The target was a LexA family protein, or possibly a single domain of one. The binding site combined helical surface with neighbouring loops and strands, and the binder was a nanobody of 122 residues.

Target sequence: MGHHKVDYLTDIQERVLACIREHIAEDGEAPTVAEISVGVGRSVGAVHYQLRELEAKHAIALEPRRARGIRLT

Starting nanobody: QVQLVESGGGLVQAGGSLRLSCAASGRTSSINAMGWFRQAPGKERDIVAAILLSNGYAYYADSVKGRFTISRDNAKNTVYLQMNSLKPEDTAVYYCNAMTELGSAYDYTESWGQGTQVTVSS

This is the structural model for those sequences.
């Protein structure tokens, strides 16, 4: 029941998620990690870490063999 | 598989300008973005600016916005950082970074240059 929250998202995780939503809304497809990196101002390694955390928190799904394979849940 | 060589660092007085270059070689066709990070002694490495190679969209840290400009020359696989109105707090080692997606949403690599020192004296 009450969930634990997706509101455990850190500020950077919320910014990454917002970046993904905005890119899909504007361009019709998910951003690449490099596009997120430039959009939120973090290294690609830092963005990759945050994407794995967001996936673990069920905020996104990552398709393992597809470019632009970030999906919103 | 990507090598990055920075140049253009040095010593400059406050208010002065420098232009950094970062030339990429190797498997450059897979690079999606390039950027500059800096690290002062005792601090973490922080982003300064980054640019998407496909369309030129750029990010700037708030501390450099209006003073620094990142640009690209895709034919030369090179990015530049024009640094104007330099301040002593800009003193750091500046590292070039290249960001590559390897075919999946979370299978990424990045490459780093060796760094170039920028020292701004008061």
């Amino acid at each position: 029941m009450g969930h634990h929250k997706v509101d455990y998202l850190t500020d950077i995780q919320e910014r990454v998620l917002a970046c993904i939503r905005e890119h899909i809304a504007e361009d019709g497809e998910a951003p690449t990690v490099a596009e997120i990196s430039v959009g939120v101002g973090r290294s690609v390694g830092a963005v990759h870490y945050q994407l794995r955390e967001l996936e673990a928190k069920h905020a996104i799904a990552l398709e393992p063999r597809r470019a632009r394979g970030i999906r919103l849940t | 598989q990507v090598q990055l060589v920075e140049s253009g660092g040095g010593l400059v007085q406050a208010g002065g300008s420098l232009r950094l270059s970062c030339a990429a070689s190797g498997r450059t066709s897979s690079i999606n973005a390039m950027g500059w990070f800096r690290q002062a002694p005792g601090k973490e490495r922080d982003i300064v600016a980054a640019i998407l190679l496909s369309n030129g969209y750029a990010y700037y840290a708030d501390s450099v916005k209006g003073r620094f400009t990142i640009s690209r020359d895709n034919a030369k696989n090179t990015v530049y950082l024009q640094m104007n109105s330099l301040k002593p707090e800009d003193t750091a080692v500046y590292y070039c970074n290249a960001m590559t997606e390897l075919g999946s949403a979370y299978d990424y690599t990045e490459s780093w240059g060796q760094g170039t020192q920028v020292t701004v004296s008061s």

Residues are numbered sequentially along each chain, not by an antibody scheme. All structures and binding outcomes here were computed, and none was measured. Each round made one substitution in the working design, the best sequence up to that point.

## Round 1: S104M

The nanobody's S104, in CDR3, hydrogen-bonded to the backbone of target P64 and lay against R65. Under S104M, predicted affinity held steady. Methionine kept the R65 contact but lost the hydrogen bond, and a backbone bond between nanobody G103 and target A67 also disappeared. Either these bonds contributed little, or a new contact between nanobody Y106 and target H48 compensated. Serine was retained.

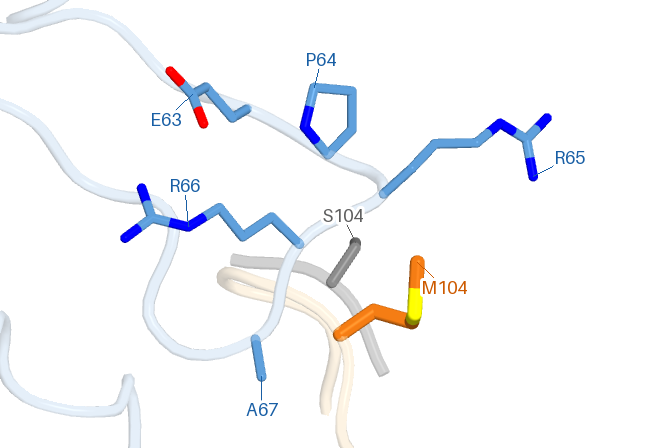
S104M beside target residues E63 to A67, with the old side chain in gray, the new one in orange and the target's residues in blue. Each close-up shows one of several predicted models, with close polar atoms joined by dashes; the description keeps to bonds found in a majority of the models.

## Round 2: Y57F

Y57, in CDR2, rested against target V38. When Y57F was introduced into the working design, modelled binding was essentially unchanged. Phenylalanine met the same valine, suggesting that the tyrosine hydroxyl added little to this nonpolar contact. The substitution was not carried forward.

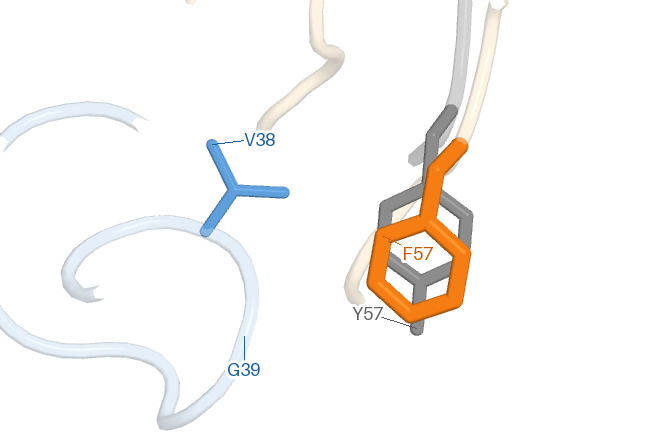
Y57F with target V38 and G39.

## Round 3: Y59L

Y59, also in CDR2, covered target V38, V40 and G41, where a helix ran into a loop. The Y59L variant was predicted to perform worse than the working design. Leucine reached V38 and G39 but no longer V40 or G41. Glycine leaves its backbone exposed, and a broad, flat ring probably covered this turn better than a shorter, branched side chain could. Tyrosine stayed.

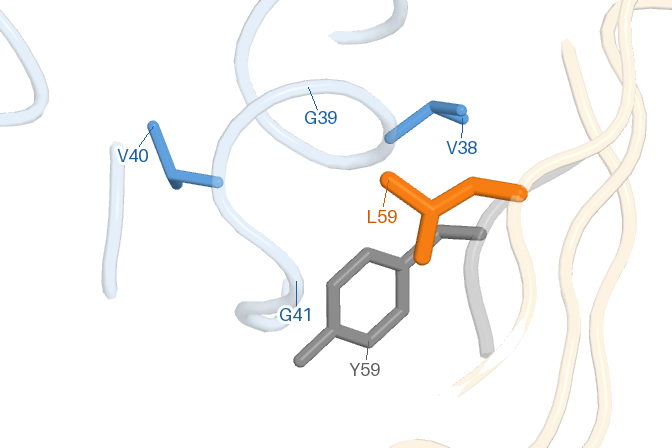
Y59L with target V38, G39, V40 and G41.

## Round 4: Y106R

Y106, in CDR3, lay against target L62 and P64. In the prediction, Y106R and the working design were equivalent. Arginine preserved both contacts, hydrogen-bonded to the L62 backbone and formed a salt bridge with target E55, while nanobody A105 gained contact with target I70. However, the new positive charge also sat close to target R52, and repulsion may have cancelled the gains. The substitution was set aside.

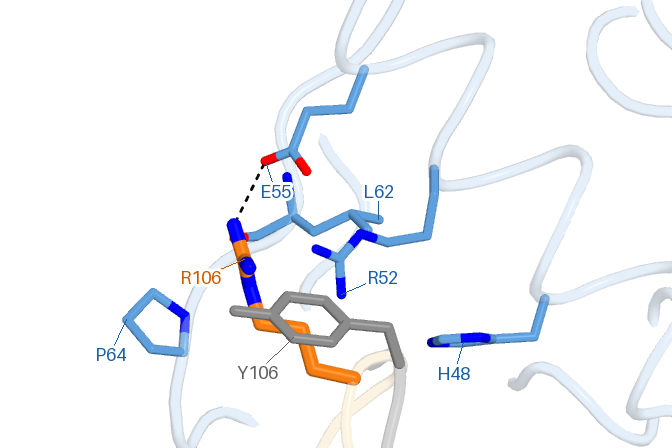
Y106R with target H48, R52, E55, L62 and P64.

## Round 5: E110D

E110, in CDR3, touched target V44 and hydrogen-bonded to the backbone of G45. Under E110D, computed affinity went up. The shorter side chain lay against S43 and V44 and formed hydrogen bonds with S43 and the backbones of both V44 and G45. Nanobody M99 also gained contact with target S37.

Target V44 and G45 began a helix, where backbone NH groups lack their usual partners and a negative charge is generally welcome. Aspartate probably held its carboxylate at a better distance to cap this helix end. E110D entered the working design.

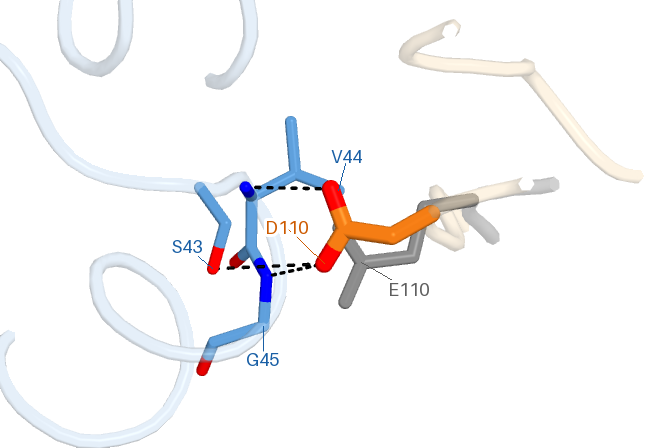
E110D with target S43, V44 and G45.

## Round 6: L52Q

L52, in CDR2, packed against target E35 and V38. With L52Q introduced, predicted binding declined. Glutamine touched the same residues, so the explanation probably lay in the quality of the fit: a polar amide is a poorer partner for valine than leucine is, and no hydrogen bond appeared in return. Leucine was kept.

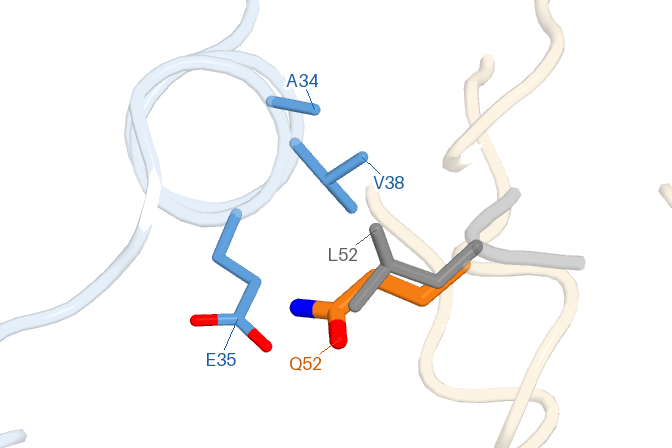
L52Q with target A34, E35 and V38.

## Round 7: N32T

The nanobody's N32, in CDR1, contacted target A34. The N32T variant performed on par with the working design in the model. Threonine only grazed A34, and nanobody D110 lost its hydrogen bond to target S43. Neither interaction seemed essential, and the working design kept asparagine.

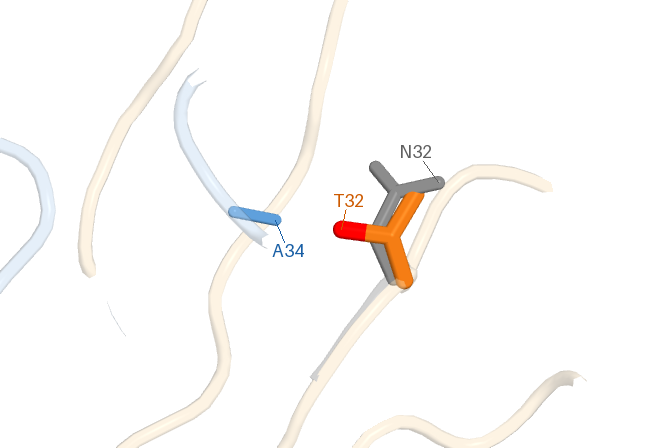
N32T with target A34.

## Round 8: L52F

This round returned to the nanobody's L52 and its seat on target E35 and V38. Set against the working design, L52F was predicted to be weaker. The ring added contact with A34, and framework F37 reached target R42, but nanobody A50 lost target V38 and Y59 lost V40. The extra bulk appeared to displace its neighbours. Taken with round 6, this suggested that both size and nonpolar character mattered here, and leucine remained.

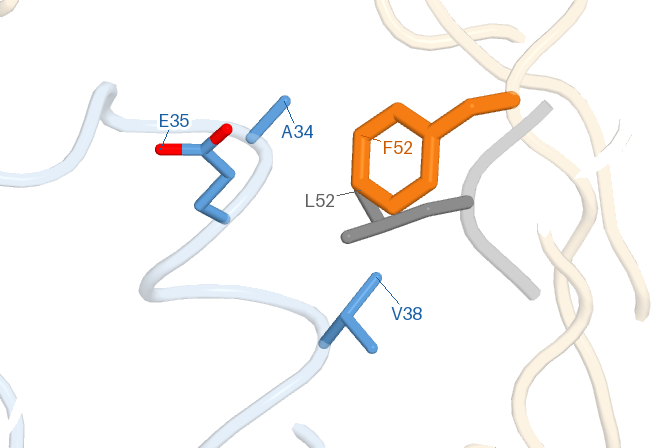
L52F with target A34, E35 and V38.

## Round 9: D110M

The nanobody's D110 held the hydrogen bonds to target S43, V44 and G45. Under D110M, predicted affinity fell sharply. Methionine retained only a packing contact with V44, and nanobody M99 lost touch with target S37. A largely nonpolar side chain presumably left the backbone donors at the helix end unsatisfied. Aspartate was retained.

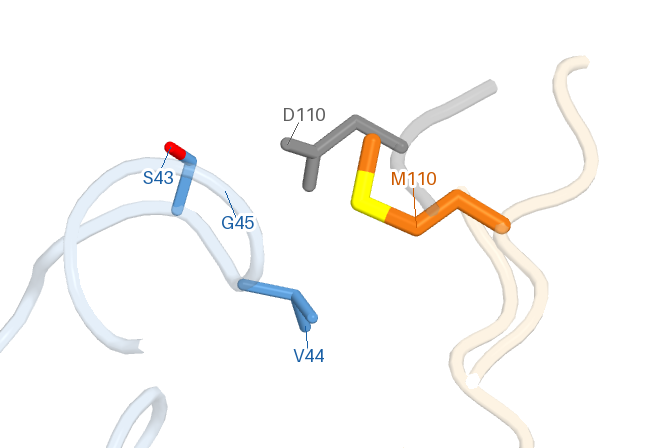
D110M with target S43, V44 and G45.

## Round 10: M99I

M99, in CDR3, packed against target S37 and V44. When M99I was introduced, modelled binding held steady. Isoleucine kept V44 and exchanged S37 for A34. Elsewhere, nanobody Y59 gained a hydrogen bond to target R15 and Y106 reached target R65 and R66, while D110 lost its bond to S43. The position seemed to accept another sizeable hydrophobic residue, but with no net gain, methionine stayed.

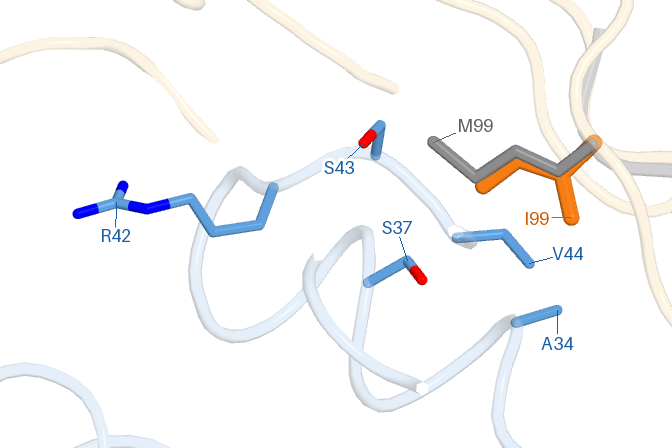
M99I with target A34, S37, R42, S43 and V44.

## Round 11: D110N

D110N replaced the nanobody's carboxylate at target S43, V44 and G45 with an amide of nearly the same shape. The variant was predicted to perform worse than the working design. Asparagine touched V44 but made none of the hydrogen bonds, and the contact between nanobody M99 and target S37 was lost again. Alongside the glutamate and methionine results, this implied that the site favoured negative charge and short reach together. D110 was kept.

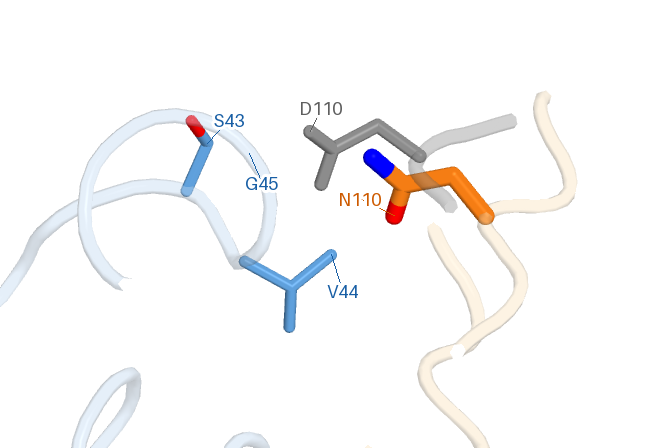
D110N with target S43, V44 and G45.

## Round 12: Y57K

The nanobody's Y57 still rested on target V38. Y57K and the working design came out equivalent in predicted binding. Lysine scarcely met V38, and nanobody A50 also lost contact with that valine. Since both phenylalanine and lysine were tolerated, position 57 probably lay at the margin of the interface. Tyrosine remained in place.

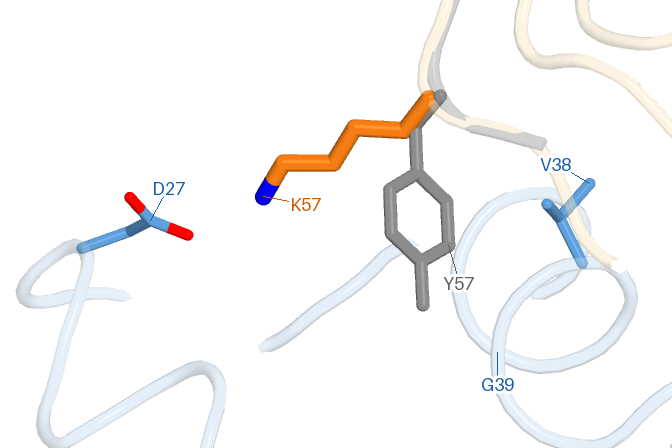
Y57K with target D27, V38 and G39.

## Round 13: Y108K

In the working design, Y108 of CDR3 packed against target V33, A34 and V44. Under Y108K, computed affinity went down. Lysine found no stable contact, and nanobody D110 lost its interactions with S43 and its bond to the V44 backbone, although E101 gained contact with target A67. The aromatic ring probably both covered a nonpolar patch and steadied the nearby aspartate. The substitution was discarded.

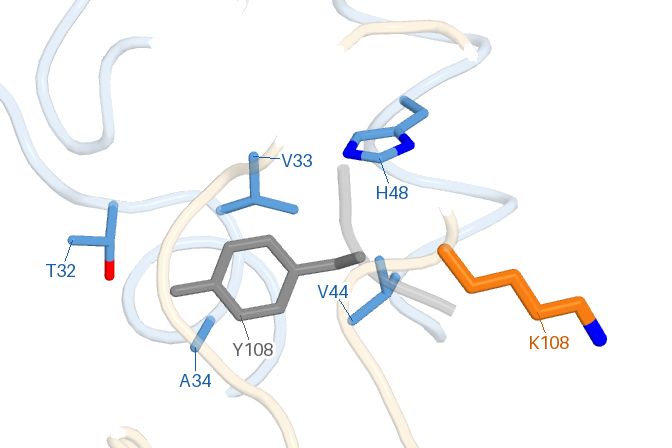
Y108K with target T32, V33, A34, V44 and H48.

## Round 14: Y106L

By this stage, the nanobody's Y106 touched target P64 and hydrogen-bonded through its own backbone to H48. When Y106L was introduced, predicted binding improved. Leucine settled against target L62 and I70, and the backbone of nanobody Y108 took over the bond to H48, while D110 lost its bond to S43. A compact aliphatic side chain likely fitted these hydrophobic strand residues better than either tyrosine or arginine had. Y106L joined E110D in the working design.

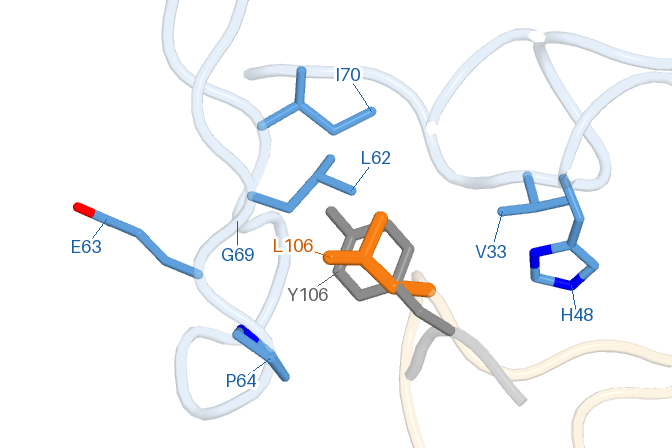
Y106L with target V33, H48, L62, E63, P64, G69 and I70.

## Round 15: S104D

The nanobody's S104 now only brushed target P64. The S104D variant was predicted to perform far worse than the working design. Aspartate contacted P64, R65 and R66 and hydrogen-bonded to the R65 backbone, though it formed no salt bridge. Nanobody N32 gained contact with target A34, and E101 with T32 and the V33 backbone.

Against these gains, nanobody M99 lost target A34, L106 lost I70 and Y108 lost V33. CDR3 may have been drawn away from its hydrophobic seat, although the contacts alone did not explain so large a decline. Serine was kept.

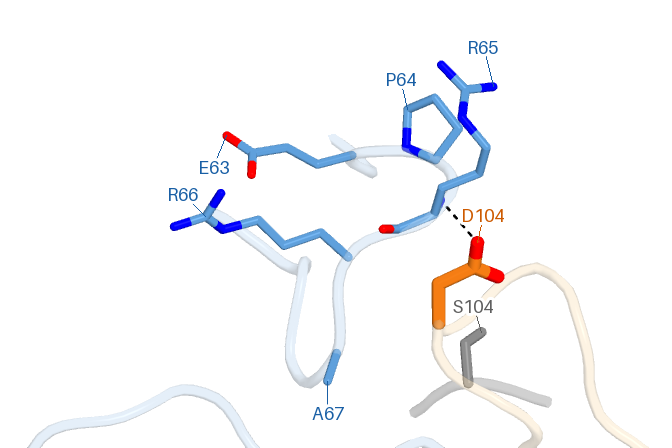
S104D with target E63, P64, R65, R66 and A67.

## Round 16: M99G

The nanobody's M99 now spanned target A34, S37, V38 and V44. Compared with the working design, M99G was weaker in the prediction. Glycine made only marginal contact with V44, and nanobody Y108 lost its backbone bond to target H48. Nanobody L52 reached A34, and D110 traded packing on S43 for a hydrogen bond to it. Removing the side chain probably left a gap that isoleucine had been able to fill, and may have loosened the loop. Methionine was retained.

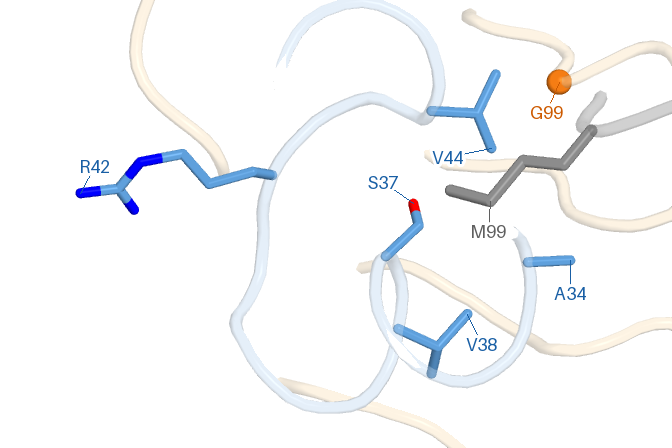
M99G with target A34, S37, V38, R42 and V44.

The best design overall carried E110D and Y106L. It was predicted to bind far better than the starting nanobody, and its interface was modelled with confidence.

Final nanobody: QVQLVESGGGLVQAGGSLRLSCAASGRTSSINAMGWFRQAPGKERDIVAAILLSNGYAYYADSVKGRFTISRDNAKNTVYLQMNSLKPEDTAVYYCNAMTELGSALDYTDSWGQGTQVTVSS

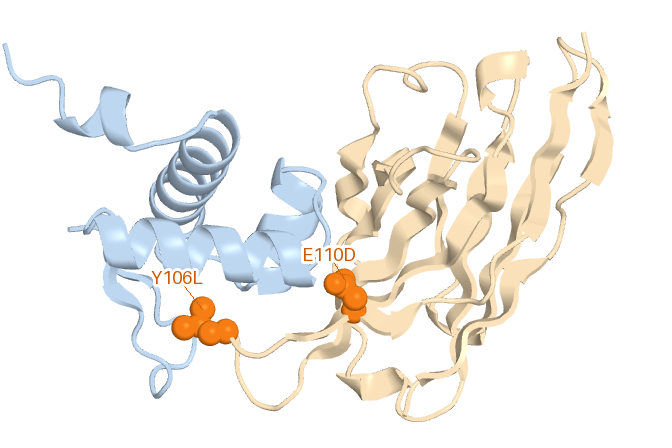
The final complex, with the target in pale blue, the nanobody in pale orange and the side chains that differ from the start as orange spheres.

The predictions favoured a short, negatively charged side chain at nanobody position 110, facing the backbone of target V44 and G45, with hydrophobic packing around it. That packing came from leucine at 106 against target L62 and I70, tyrosine at 108 over V33, A34 and V44, and a substantial nonpolar residue at 99. In CDR2, they favoured leucine at 52 against target E35 and V38, and tyrosine at 59 across V38, V40 and G41. Nanobody positions 32 and 57 tolerated the changes tried.

The models argued against removing the charge at 110, placing aspartate at 104, adding bulk or polarity at 52, stripping the side chain from 99, or exchanging the rings at 59 and 108 for leucine and lysine, respectively. New polar contacts were not enough in themselves, and were predicted to help only where the surrounding hydrophobic packing survived.